# Side-chain changes in an antibody Fv against a bacterial tetraphosphatase

The starting design is an antibody Fv modelled against an asymmetrical bis(5'-nucleosyl)-tetraphosphatase from the bacterial candidate phyla. All structures and effects described here come from computation, and none has been measured.

Target sequence: MQYSYGIIPFLKEKSGYNVLLVQHIGGHWSFPKGRMEPQETPLQTAKREVFEETGLTDITVFPNVYFDHYYSFFDREGGLINKRVGFFVGEVYDDTVVLQKAELRNFCWKSVENALRLLTFESDKNILQKAYVHFVKH

Starting design: VH: EVQLVESGGGLVQPGGSLRLSCAASEFTISSYRMSWVRQAPGKGLEWVSVIYRNGRARYADSVKGRFTISRDSSKNTLYLQMNSLRAEDTAVYYCARVMGYSSFGYWGQGTLVTVSS VL: DIQMTQPPSPLFASVGDRVTITCRASQSINNALAWYQQKPGKAPKLLIYKASNLQSGVPSRFSGSGSETEFTLTISSLQPDDFATYYCQQFFDRPLTFGQGTKVEIK

This is the structural model for those sequences.
Amino acid sequence: MQYSYGIIPFLKEKSGYNVLLVQHIGGHWSFPKGRMEPQETPLQTAKREVFEETGLTDITVFPNVYFDHYYSFFDREGGLINKRVGFFVGEVYDDTVVLQKAELRNFCWKSVENALRLLTFESDKNILQKAYVHFVKH
Amino acid sequence: EVQLVESGGGLVQPGGSLRLSCAASEFTISSYRMSWVRQAPGKGLEWVSVIYRNGRARYADSVKGRFTISRDSSKNTLYLQMNSLRAEDTAVYYCARVMGYSSFGYWGQGTLVTVSS
Amino acid sequence: DIQMTQPPSPLFASVGDRVTITCRASQSINNALAWYQQKPGKAPKLLIYKASNLQSGVPSRFSGSGSETEFTLTISSLQPDDFATYYCQQFFDRPLTFGQGTKVEIK
Repeated sequence: MQYSYGIIPFLKEKSGYNVLLVQHIGGHWSFPKGRMEPQETPLQTAKREVFEETGLTDITVFPNVYFDHYYSFFDREGGLINKRVGFFVGEVYDDTVVLQKAELRNFCWKSVENALRLLTFESDKNILQKAYVHFVKH
Repeated sequence: EVQLVESGGGLVQPGGSLRLSCAASEFTISSYRMSWVRQAPGKGLEWVSVIYRNGRARYADSVKGRFTISRDSSKNTLYLQMNSLRAEDTAVYYCARVMGYSSFGYWGQGTLVTVSS
Repeated sequence: DIQMTQPPSPLFASVGDRVTITCRASQSINNALAWYQQKPGKAPKLLIYKASNLQSGVPSRFSGSGSETEFTLTISSLQPDDFATYYCQQFFDRPLTFGQGTKVEIK
């Protein structure tokens, strides 16, 4: 089982909230995330990967609010890989992004409505909807 | 050139209040994150507070509930309201402009706050 | 909170020496580290951000290295202007925290 963790970063604006989306080199839009390293907790992984990919720090994370999904694929050698991808919900206070150019080609801040249109995968759209409901209740 | 000039420091008794000001020039203060950082005499640096571009504020635990960071865009000035002062608040207080990576790229000269009976 | 530890002060050196100052974080901070120089009666000055990036206007004799938990500031050939106290600061997580400082004094 491979584990990846990230943070769905919400930024408060005068008229609501925006969320950060990143565009992978391959063209798909998603949230910032990455693979867990040995000795890390899921939250440590999420914070590190969001920092590495986007430069974002100073994130208030809701440690008990977490959404995930699972999928499987075959690697280049024909081995079955099971993967869990999980997202924490976080609030950020600064919108400055410095992309990790090796893996990402673009980023944007979007309203939840527009982010739902831009996200490539249905699983990410479902997670965003759940995350937003939890975020605005607090 | 970018300049930050603090004022309002002085001698105050424990339990007292003091308001620090930081006048900014050559940039619009509301366009950047701004912070207060303090340094007790002969000691190291301690982050105190930050105000974000959207006006939200965060504080070190040691000052939460006692200090309030604010700004006045019309005067291009940052403020730190300090209430219920304690001896351990004695320090030089610097205002600083926060860089894109939460480091402090521009600092004022500092203003000394002494809390003593 | 993330604790930042620097070697005890003072560190004695002569003009022309290669000086290294270390900084250790209590947990991994990736490369979210800055270095500052401070002279008596003056505000700190940013030297290095993101562990190894030289701030504009800082002499090239200053360099930074390291990642995760171990970081080094190096002055390749100490100049008279470099006798000062040096602080590391992490910006990976709040609260933002500084090392206690390392004073570089004339030998």

Numbering runs sequentially along each chain and follows no antibody scheme. The heavy chain faces acidic loops and a neighbouring strand, with Arg33, Arg53 and Arg56 forming salt bridges to target Asp94, Asp95 and Glu91. The light chain covers a helix, where its Ala32, Phe91 and Phe92 gather around target Phe51. Both chains reach target Asp58.

Each mutant is built on the running best, initially the starting design, and compared with it.

## Light-chain R94Y

Light-chain Arg94, in CDR-L3, lies against target Asp58 and forms a salt bridge with it. With tyrosine here, the predicted effect is negative, and the change is dropped. Tyr94 still touches Asp58 but cannot pair with its charge. The cause could be the lost bridge or a poor fit of the rigid ring.

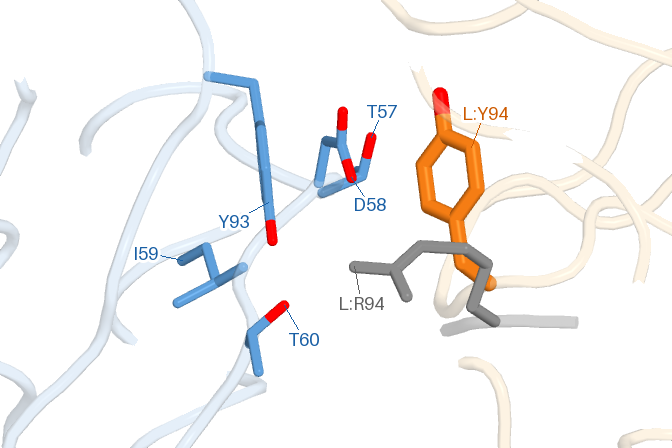
Light-chain R94Y near target Thr57, Asp58 and Thr60, with the old side chain gray, the new one orange and target residues blue. Each close-up shows one of several predicted models, with close polar atoms joined by dashes; a bond that most other predictions lack is treated as absent in the text.

## Heavy-chain R56I and Y101H, light-chain N31D and F91Y

In the heavy chain, Arg56 pairs with target Glu91 and rests on Tyr93, while Tyr101 touches target Val98. In the light chain, Phe91 presses on target Phe51, which Asn31 only grazes.

This mutant is predicted to bind worse and is set aside. Ile56 keeps the Tyr93 contact without the salt bridge, His101 finds no steady partner, and Tyr91 leaves Phe51. Any of these losses could be responsible.

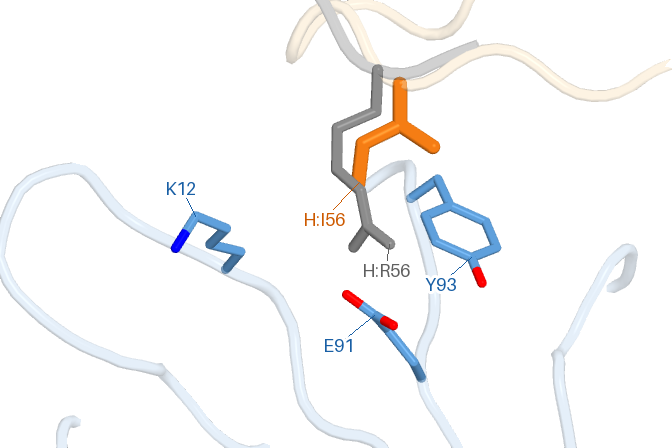
Heavy-chain R56I beside target Lys12, Glu91 and Tyr93.

## Light-chain R94I

Isoleucine now replaces the arginine that pairs with target Asp58. Predicted binding is about the same, so Arg94 stays. Ile94 rests against Asp58 without a salt bridge. That bridge therefore seems dispensable, and tyrosine's difficulty more likely came from its size or shape.

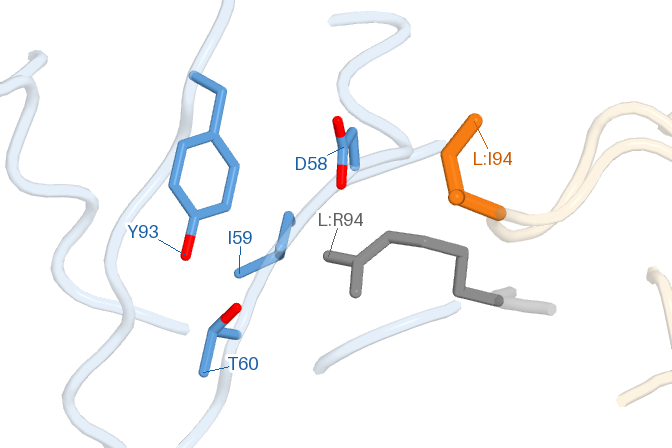
Light-chain R94I near target Asp58, Ile59, Thr60 and Tyr93.

## Heavy-chain Y52L

Heavy-chain Tyr52, in CDR-H2, hydrogen-bonds to target Asp58 and lies against both it and Tyr93. Leucine is predicted to destabilize the complex severely and is not kept. The mutant cannot be placed reliably on the target, so its contacts are unknown. Losing both the hydroxyl and the flat ring plausibly removes an anchor.

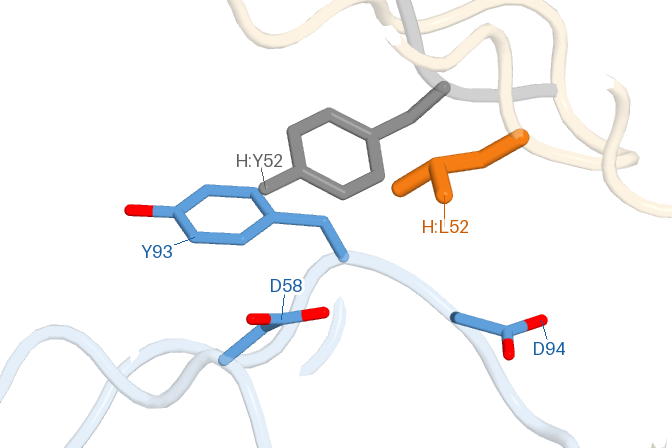
Heavy-chain Y52L with target Asp58, Tyr93 and Asp94.

## Heavy-chain G100L

Heavy-chain Gly100, in CDR-H3, only brushes target Thr96. Adding a leucine side chain leaves predicted binding essentially unchanged, and glycine is retained. Leu100 does settle against target Thr96 and Val98, so there is room here, but filling it brings no evident benefit.

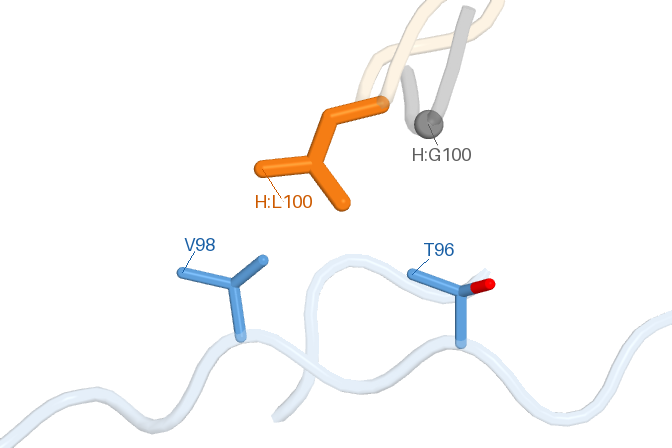
Heavy-chain G100L next to target Thr96 and Val98.

## Light-chain N30Y

Light-chain Asn30, in CDR-L1, touches target Phe51 and Glu52 and hydrogen-bonds to the latter. Tyrosine is predicted to boost binding, and this mutant becomes the running best.

Tyr30 trades those contacts for one with target Arg48, whose long side chain and flat charged group suit an aromatic neighbour. Heavy-chain Tyr101 also gains contact with target Phe51 and Gly55, so part of the benefit may be indirect.

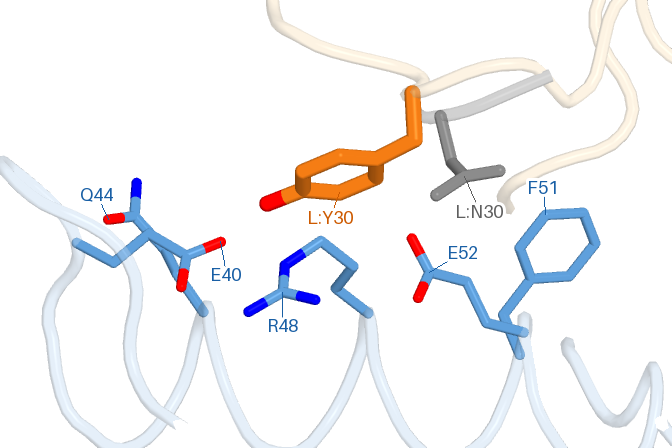
Light-chain N30Y among target Glu40, Gln44, Arg48, Phe51 and Glu52.

## Heavy-chain N54L and G100A, light-chain A32P and D93S

Three of these positions make only glancing contact: heavy-chain Asn54 with target Leu11 and Tyr93, heavy-chain Gly100 with target Thr96 and Val98, and light-chain Asp93 with target Lys47. Light-chain Ala32 sits against target Phe51.

Together the changes are predicted to diminish binding, and none is carried forward. Leu54 reaches Leu11 and Pro32 stays on Phe51, but light-chain Phe92 loses Phe51 and heavy-chain Arg58 loses a salt bridge to target Asp58. These indirect losses may matter, though no single change can be blamed.

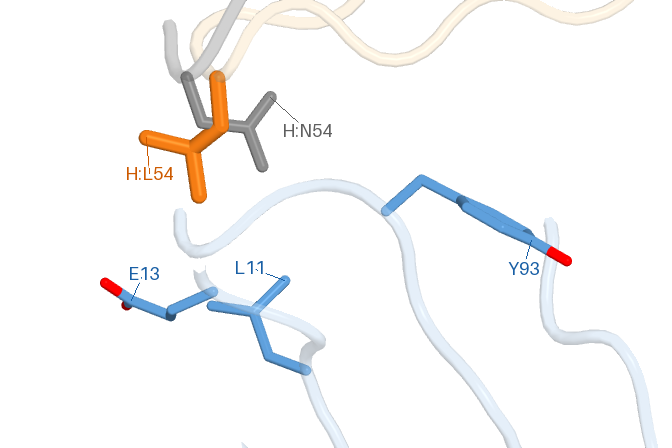
Heavy-chain N54L near target Leu11, Glu13 and Tyr93.

## Heavy-chain R53K

Heavy-chain Arg53 forms a salt bridge with target Asp95 and a hydrogen bond with Thr96. The predicted effect of lysine is neutral, so arginine remains. Lys53 reproduces both interactions, suggesting that either long, positive side chain serves this acidic loop.

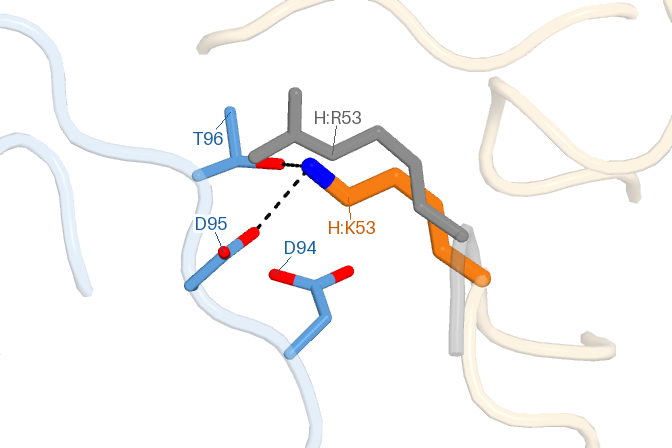
Heavy-chain R53K facing target Asp94, Asp95 and Thr96.

## Heavy-chain Y52F and R53N, light-chain A32F and R94K

Heavy-chain Tyr52 and light-chain Arg94 both bond to target Asp58. Heavy-chain Arg53 pairs with target Asp95, and light-chain Ala32 touches target Phe51.

The predicted effect is strongly negative, and the mutant is discarded. No dependable binding arrangement emerges. The missing hydroxyl at 52, the lost charge at 53 and crowding at 32 are all possible causes that cannot be separated here.

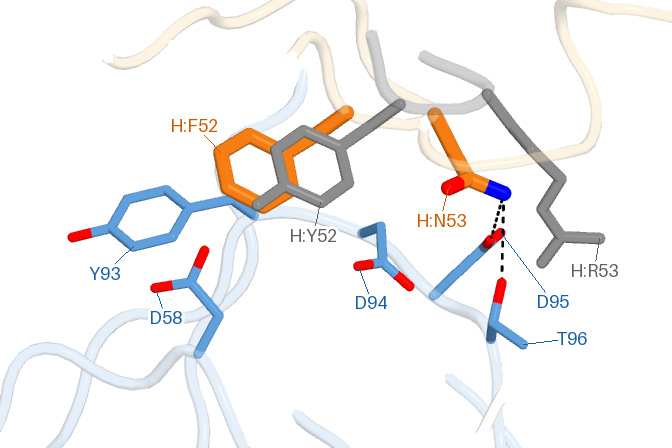
Heavy-chain Y52F and R53N with target Asp58 and residues Tyr93 to Thr96.

## Heavy-chain R53F and Y101A, light-chain Y30F and A32M

Heavy-chain Arg53 holds target Asp95 and Thr96, while heavy-chain Tyr101 spans target Phe51, Gly55 and Val98. Light-chain Tyr30 and Ala32 lie on target Arg48 and Phe51, respectively.

This combination is predicted to bind far worse, leaving the running best in place. Phe30 and Met32 each touch more of the target, but Phe53 and Ala101 hardly reach it. Losing a salt bridge and a broad aromatic contact probably outweighs the extra light-chain packing.

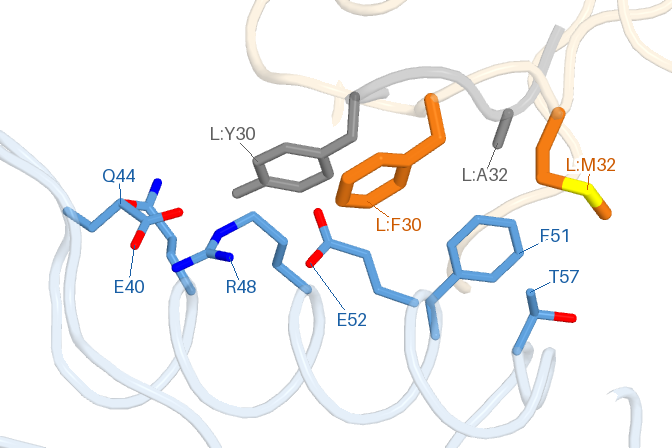
Light-chain Y30F and A32M near target Arg48, Phe51, Glu52 and Thr57.

## Heavy-chain S102F

In the running best, heavy-chain Ser102 of CDR-H3 only skims target Thr57. Phenylalanine is predicted to stabilize the complex and joins light-chain N30Y in the new running best. Phe102 has no steady target contact in this model, although heavy-chain Arg33 now touches target Thr96. The contacts do not clearly explain the gain.

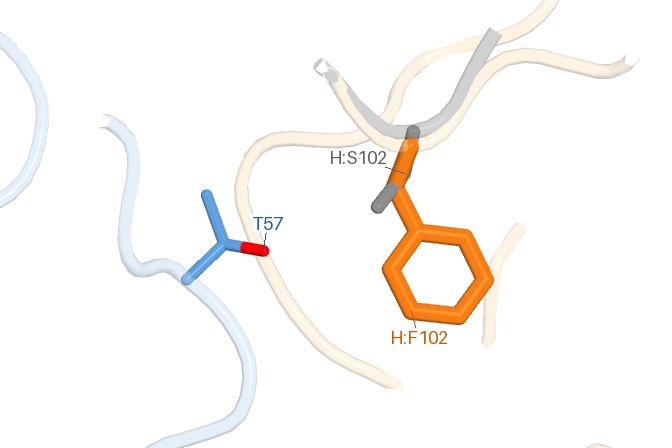
Heavy-chain S102F near target Thr57.

## Heavy-chain Y101F, light-chain N31S, R94M and L96P

Heavy-chain Tyr101 covers target Phe51, Gly55 and Val98. In the light chain, Asn31 grazes target Phe51, Arg94 pairs with target Asp58, and Leu96 has no consistent target contact.

The predicted effect is positive, and all four changes enter the running best. Phe101 keeps the tyrosine's contacts, while Met94 lies across target Thr57 and Asp58. Ser31 and Pro96 remain peripheral. Heavy-chain Tyr52 and Arg58 now pack against target Asp58, and heavy-chain Asn54 hydrogen-bonds to the backbone of target Tyr93. A closer fit around these loops may explain the gain, but the credit belongs to the set.

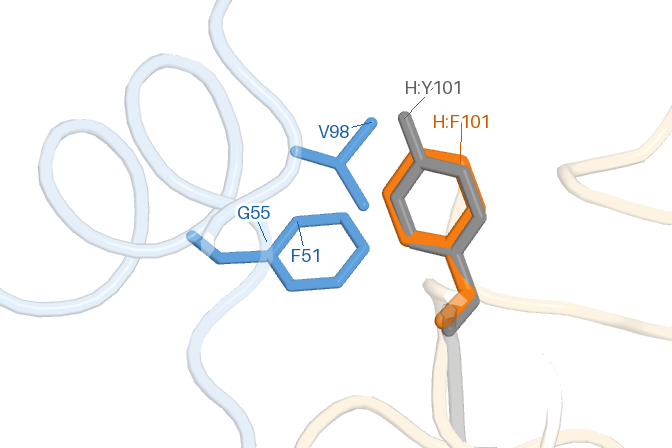
Heavy-chain Y101F with target Phe51, Gly55 and Val98.

## Heavy-chain Y52F

Heavy-chain Tyr52 hydrogen-bonds to target Asp58 and touches Asp58, Tyr93 and Asp94. Removing just its hydroxyl is predicted to diminish binding, so tyrosine stays. Phe52 keeps Tyr93 and Asp94 but loses Asp58, and heavy-chain Phe102 and light-chain Met94 both slip off target Thr57. The hydroxyl appears to secure this region. The penalty is milder than with leucine in the earlier design, suggesting that the ring contributes too.

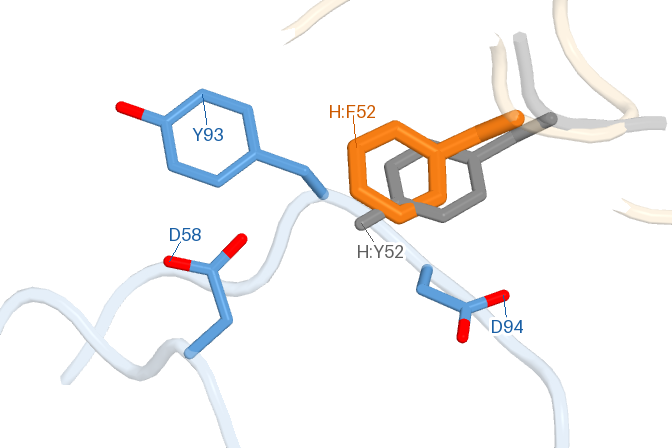
Heavy-chain Y52F beside target Asp58, Tyr93 and Asp94.

## Heavy-chain R33Q, R56F and F101I, light-chain A32L

Heavy-chain Arg33 and Arg56 form salt bridges with target Asp94 and Glu91. Heavy-chain Phe101 and light-chain Ala32 both contact target Phe51.

The mutant is predicted to destabilize the complex greatly and is not adopted. Its placement is too uncertain to assign contacts. Removing positive charges opposite an acidic surface is a plausible cause, as is reshaping the packing around Phe51.

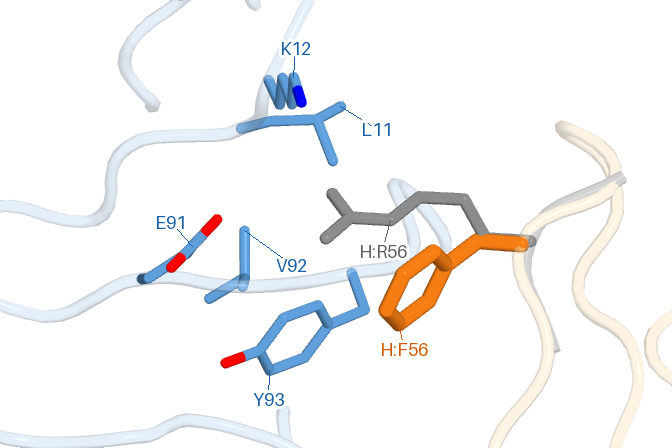
Heavy-chain R56F, laid onto the earlier design's pose, near target Lys12, Glu91 and Tyr93.

## The resulting design

The best design overall carries heavy-chain Y101F and S102F with light-chain N30Y, N31S, R94M and L96P. It is predicted to bind far better than the start, and its interface is modelled with confidence.

Final design: VH: EVQLVESGGGLVQPGGSLRLSCAASEFTISSYRMSWVRQAPGKGLEWVSVIYRNGRARYADSVKGRFTISRDSSKNTLYLQMNSLRAEDTAVYYCARVMGFFSFGYWGQGTLVTVSS VL: DIQMTQPPSPLFASVGDRVTITCRASQSIYSALAWYQQKPGKAPKLLIYKASNLQSGVPSRFSGSGSETEFTLTISSLQPDDFATYYCQQFFDMPPTFGQGTKVEIK

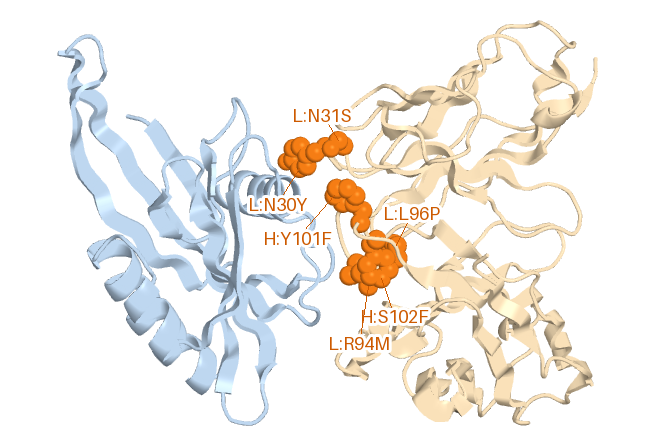
The final complex, with the target pale blue, the binder pale orange and side chains that differ from the start as orange spheres.

## What the target wants from a binder

Against the target's acidic loops, the predictions favor tyrosine at heavy-chain 52, with its ring on target Tyr93 and its hydroxyl on Asp58. Around it, heavy-chain arginines 33, 53, 56 and 58 meet target Asp94, Asp95, Glu91 and Asp58. Lysine serves equally at 53. Light-chain 94 needs no charge: isoleucine is tolerated, and methionine is part of the best design.

At the helix and adjoining loop, the predictions favor aromatic side chains. Light-chain Tyr30 lies on target Arg48, while light-chain Phe91 and Phe92 and heavy-chain Phe101 surround target Phe51. Phenylalanine also helps at heavy-chain 102, where it touches target Thr57 in the final model.

The clearest things to avoid are leucine or phenylalanine at heavy-chain 52 and tyrosine at light-chain 94. Neutralizing heavy-chain 33, 53 or 56, putting smaller residues at heavy-chain 101 and replacing light-chain Ala32 all accompany poorer predicted binding, but only in combined mutants, so those cautions are less certain.